User: The target is a putative HTH-type transcriptional regulator from Clostridia.

Target sequence: MERIHNLKAEFFKALAHPTRVRIIELLRHGERCVCELMEELELEQPNISQHLAVLRKQDIVEATKDGLRVIYRIKDPRIVTLLDLAGEIIAREIAETMALMQGFNKGKTK

Starting binder sequence: SGERRRAIVAVLRTVKDRLSALAAELVEQADDDPQEQRMVARLQRLVRDGRDAFADLEDAPDEDFSDAADPLLAELEKVLAEIVAILRFRRANQ

Advisor: Every structure and binding outcome discussed here is a computational prediction, not a measurement.

User: What happens on mutating the binder's leucine 12 to methionine and aspartate 31 to glycine?

Advisor: Leu12, in helix 1, touches target Met101, and loop residue Asp31 touches target His29. The pair is predicted to be neutral, so the starting binder remains the template. Met12 still meets Met101 and Gly31 makes a backbone hydrogen bond with His29, so neither partner is lost.

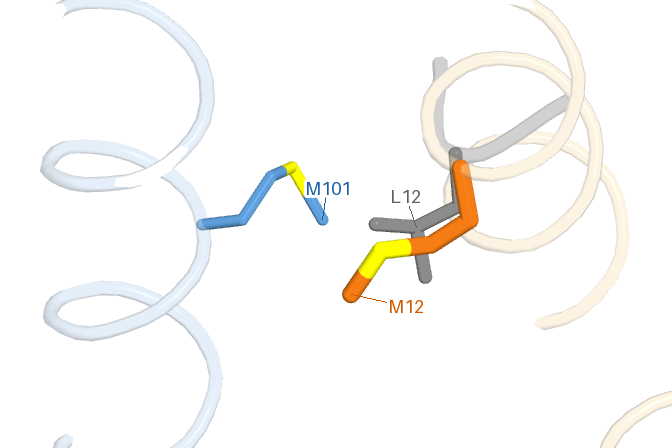
Leucine 12 to methionine beside target Met101, with the old side chain gray, the new one orange and target residues blue. Dashes in these pictures mark polar contacts in a single prediction; a bond that most other predictions lack is treated as absent in the text.

User: What about arginine 4 to phenylalanine with leucine 76 to isoleucine?

Advisor: Arg4 lies against target Phe104 and Lys108, and Leu76, in helix 3, against target Met98. The modelled interaction gets far weaker. The binder cannot be placed reliably, so contacts cannot show which mutation is responsible.

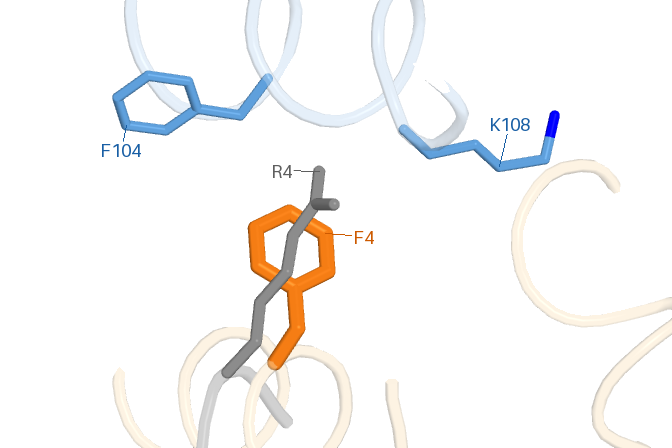
Arginine 4 to phenylalanine, with target Phe104 and Lys108.

User: And aspartate 31 to glycine with alanine 69 to phenylalanine?

Advisor: Asp31 touches target His29, while Ala69 in helix 3 only grazes target Asn105. This design is predicted to bind more tightly and becomes the template. Gly31 makes its backbone bond with His29, and Phe69 reaches target Met101 and Asn105. The larger side chain plausibly helps by covering more surface, though it is not tested alone.

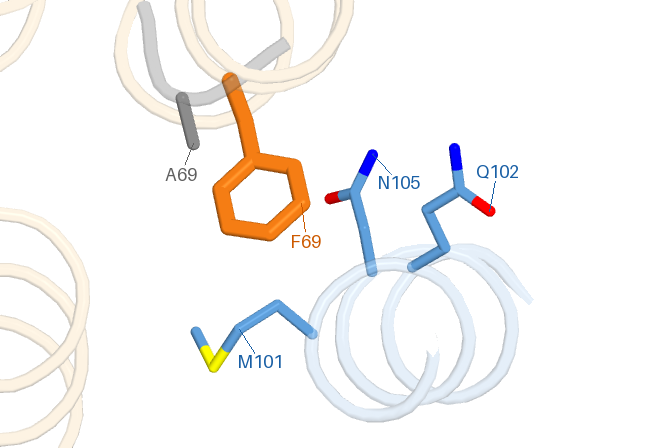
Alanine 69 to phenylalanine, with target Met101, Gln102 and Asn105.

User: How about valine 15 to methionine and alanine 30 to tyrosine?

Advisor: Val15 rests on target Thr97 and Met98, and loop residue Ala30 skims target His29. The pair is predicted to diminish binding. Both replacements keep those contacts, but binder Leu80 takes over from Leu76 at Met98, and binder Arg91 loses target Leu85. The longer methionine may disturb nearby packing.

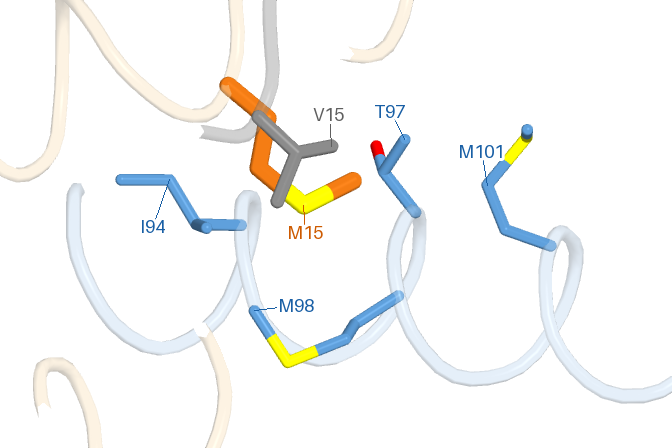
Valine 15 to methionine, with target Ile94, Thr97, Met98 and Met101.

User: What do glutamine 29 to serine and phenylalanine 69 to leucine do?

Advisor: Gln29 contacts target Glu25 and His29, and Phe69 covers target Met101 and Asn105. Predicted binding hardly changes, and the template stays. Ser29 keeps both partners, while Leu69 keeps only Asn105, suggesting that the ring's reach to Met101 is dispensable.

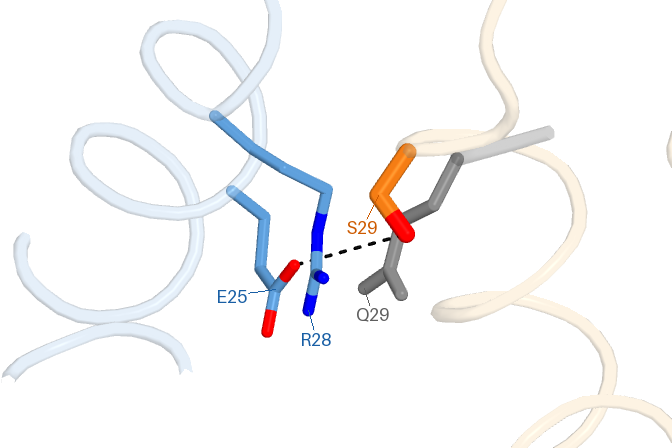
Glutamine 29 to serine, with target Glu25 and Arg28.

User: And arginine 4 to aspartate with alanine 30 to glutamine?

Advisor: In this template Arg4 hydrogen-bonds to the backbone of target Phe104, and Ala30 brushes target His29. The mutations are predicted to be neutral and are not kept. Asp4 has no stable partner and Gln30 remains marginal, so the arginine's bond appears to matter little.

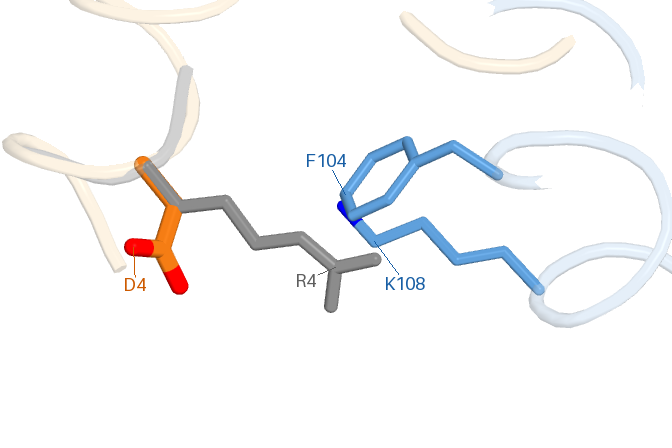
Arginine 4 to aspartate, with target Phe104 and Lys108.

User: What about leucine 19 to phenylalanine and leucine 73 to alanine?

Advisor: Leu19 sits against target Ile94, and Leu73 against target Met101 and Gln102. This is a poorer predicted binder. Phe19 adds target Ala95, but Ala73 merely grazes target Met98, and binder Asp70 loses its hydrogen bond to target Asn105. Alanine may leave a gap, or the ring may crowd the interface.

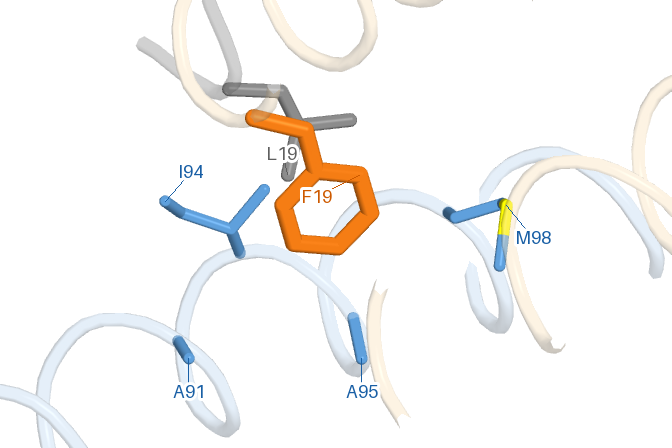
Leucine 19 to phenylalanine, with target Ala91, Ile94, Ala95 and Met98.

User: How does glutamate 25 to tyrosine fare with glycine 31 to glutamine?

Advisor: The binder's Glu25, in helix 1, has no lasting contact, and Gly31 has its backbone bond with target His29. The modelled interaction gets weaker. Tyr25 touches target Val21 and hydrogen-bonds to target Glu25, but Gln31 meets His29 without the backbone bond, and binder Leu87 loses target Asp84. Those losses may outweigh the added contacts.

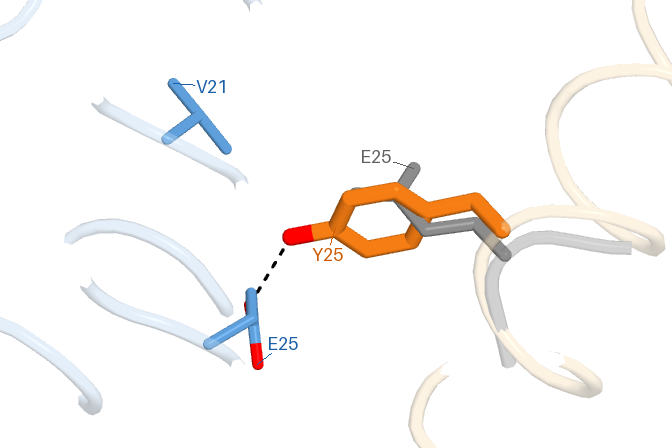
Binder glutamate 25 to tyrosine, with target Val21 and Glu25.

User: And arginine 18 to isoleucine with glutamine 29 to glycine?

Advisor: Arg18 forms a salt bridge with target Glu93 and leans on target Ile94, while Gln29 contacts target Glu25 and His29. Predicted binding is about the same, so the template stands. Ile18 keeps Ile94 and Gly29 keeps the backbone bond with His29, suggesting that neither the salt bridge nor the glutamine side chain is essential.

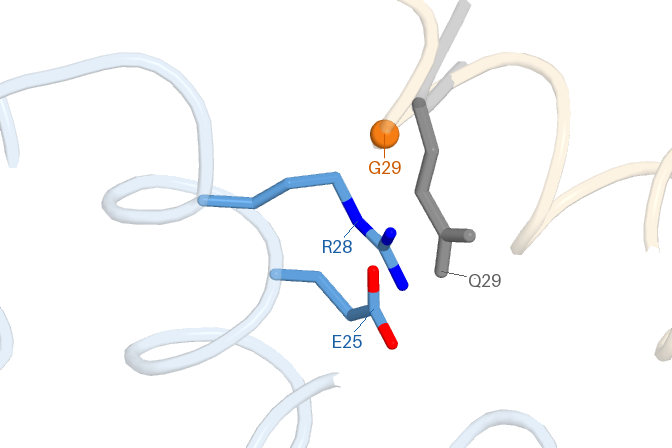
Glutamine 29 to glycine, with target Glu25 and Arg28.

User: What does glutamate 77 to lysine do alone?

Advisor: Glu77, in helix 3, touches target Met98 and hydrogen-bonds to target Gln102. The charge reversal is predicted to be neutral and is not adopted. Lys77 makes both contacts, probably because these uncharged partners accept either charge.

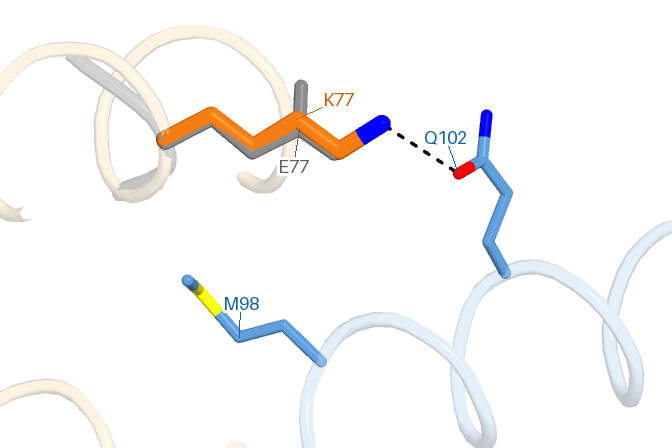
Glutamate 77 to lysine, with target Met98 and Gln102.

User: And valine 11 to isoleucine?

Advisor: Val11 touches target Met101. The modelled interaction holds level, leaving the template unchanged. Ile11 meets the same methionine, so its extra carbon seems to add little, although some contacts shift elsewhere.

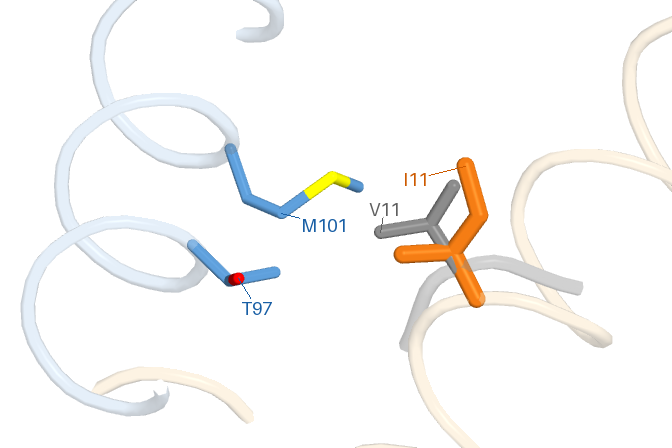
Valine 11 to isoleucine, with target Thr97 and Met101.

User: What about glutamate 25 to serine with aspartate 70 to asparagine?

Advisor: Binder Glu25 lacks a steady partner, and Asp70 hydrogen-bonds to target Asn105. The pair is predicted to boost binding, and this design becomes the template. Ser25 hydrogen-bonds to target Glu25, while Asn70 keeps the Asn105 bond. Replacing an acid with a hydroxyl near a target acid plausibly helps, but the two mutations' effects cannot be separated.

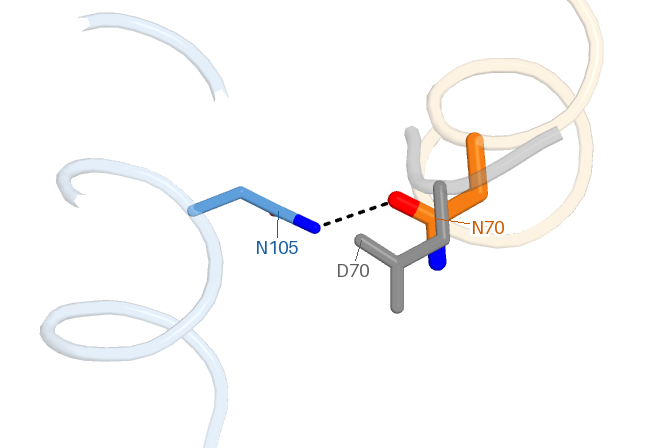
Aspartate 70 to asparagine, with target Asn105.

User: How about glutamate 77 to aspartate?

Advisor: Glu77 now touches only target Met98. Shortening it is predicted to be neutral, so glutamate stays. Asp77 still reaches Met98, which suggests that length is negotiable here too.

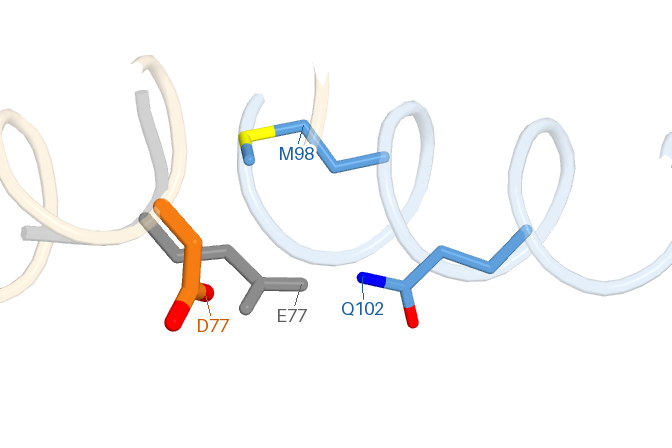
Glutamate 77 to aspartate, with target Met98 and Gln102.

User: And leucine 19 to isoleucine with glutamate 77 to lysine?

Advisor: Leu19 contacts target Ile94, and Glu77 target Met98. This is a comparable predicted binder and does not replace the template. Both new residues keep those partners, and isoleucine probably offers much the same hydrophobic bulk as leucine.

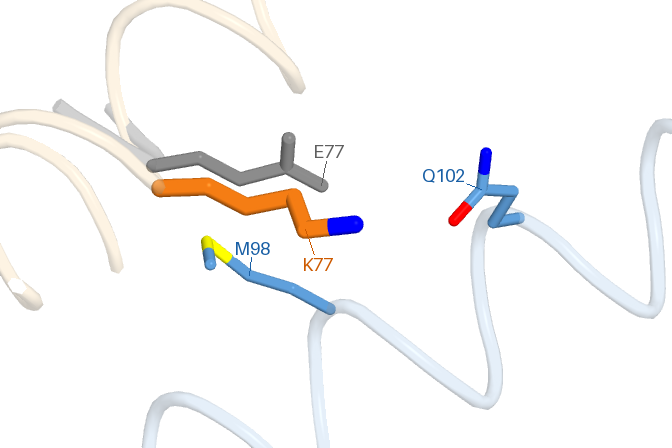
Glutamate 77 to lysine, beside target Met98 and Gln102.

User: What does leucine 80 to asparagine do?

Advisor: Leu80, in helix 3, lies against target Ala91, Ala95 and Met98. The mutation is predicted to be beneficial and joins the template. Asn80 still touches Ala91 and Met98 and adds a hydrogen bond to the Ala91 backbone, while binder Arg88 gains a salt bridge with target Glu88. The amide probably suits this nonpolar patch because the backbone supplies a polar partner.

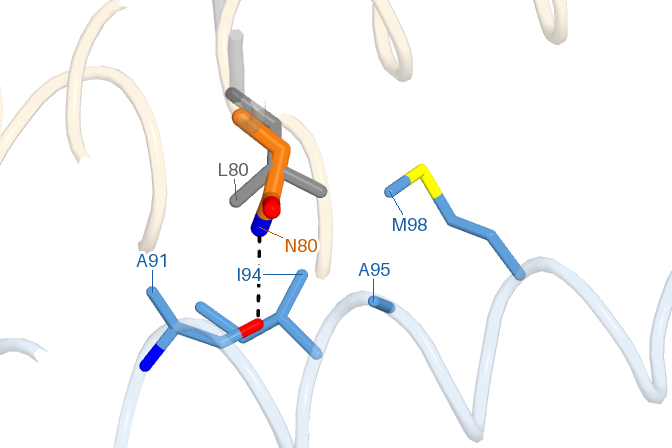
Leucine 80 to asparagine, with target Ala91, Ile94, Ala95 and Met98.

User: And arginine 18 to alanine with leucine 73 to proline?

Advisor: Arg18 rests on target Ile94, and Leu73 spans target Met98, Met101 and Gln102. This design is predicted to bind far more weakly. Ala18 keeps Ile94, but Pro73 retains only Gln102. Losing both methionines and straining helix 3 with proline is the likely cause, though Ala18 may contribute.

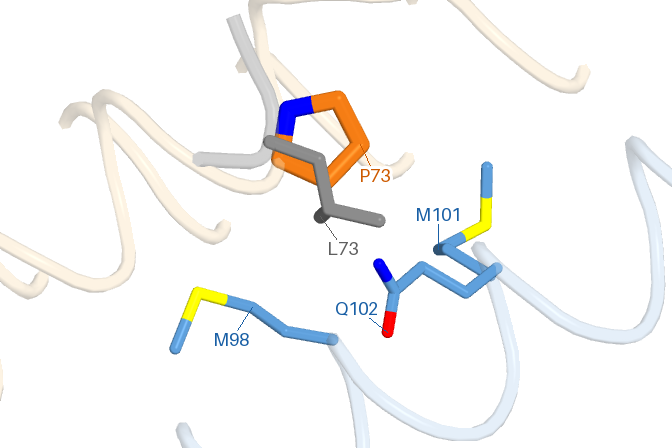
Leucine 73 to proline, with target Met98, Met101 and Gln102.

User: Which design is best overall?

Advisor: The template carrying aspartate 31 to glycine, alanine 69 to phenylalanine, glutamate 25 to serine, aspartate 70 to asparagine and leucine 80 to asparagine. It is a far better predicted binder than the start.

Final sequence: SGERRRAIVAVLRTVKDRLSALAASLVEQAGDDPQEQRMVARLQRLVRDGRDAFADLEDAPDEDFSDAFNPLLAELEKVNAEIVAILRFRRANQ

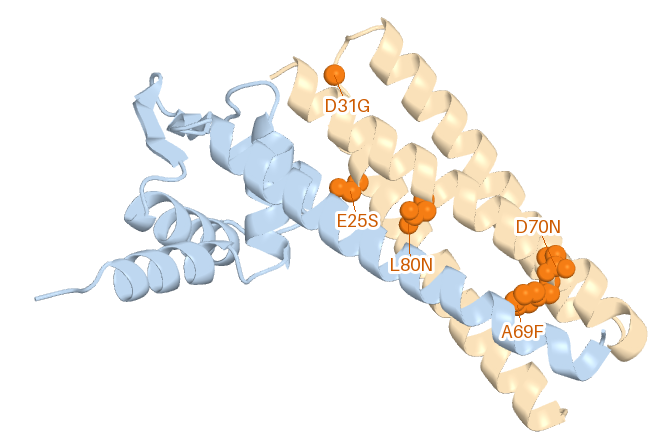
The final complex, with the target pale blue, the binder pale orange and side chains that differ from the start as orange spheres.

User: What does this target want from a binder?

Advisor: The predictions favor two helices covering target Ile94, Met98 and Met101 with medium-sized hydrophobic side chains: binder Val15, leucine or isoleucine at 19, and Leu73, supported by positions 8, 11 and 12. Phenylalanine or leucine suits binder position 69, beside target Asn105.

Around that core they favor well-placed polar contacts: binder Asn80 with the backbone of target Ala91, binder Ser25 with target Glu25, binder Gly31 with target His29, and binder arginines with target Glu88. Of these, only Asn80 is tested alone. Binder position 77 accepts either charge, and 29 tolerates small residues.

The predictions argue against alanine or proline at binder position 73, and for caution with extra bulk at 15, 19, 25 or 31 and with Phe4 plus Ile76, although each warning comes from paired mutations.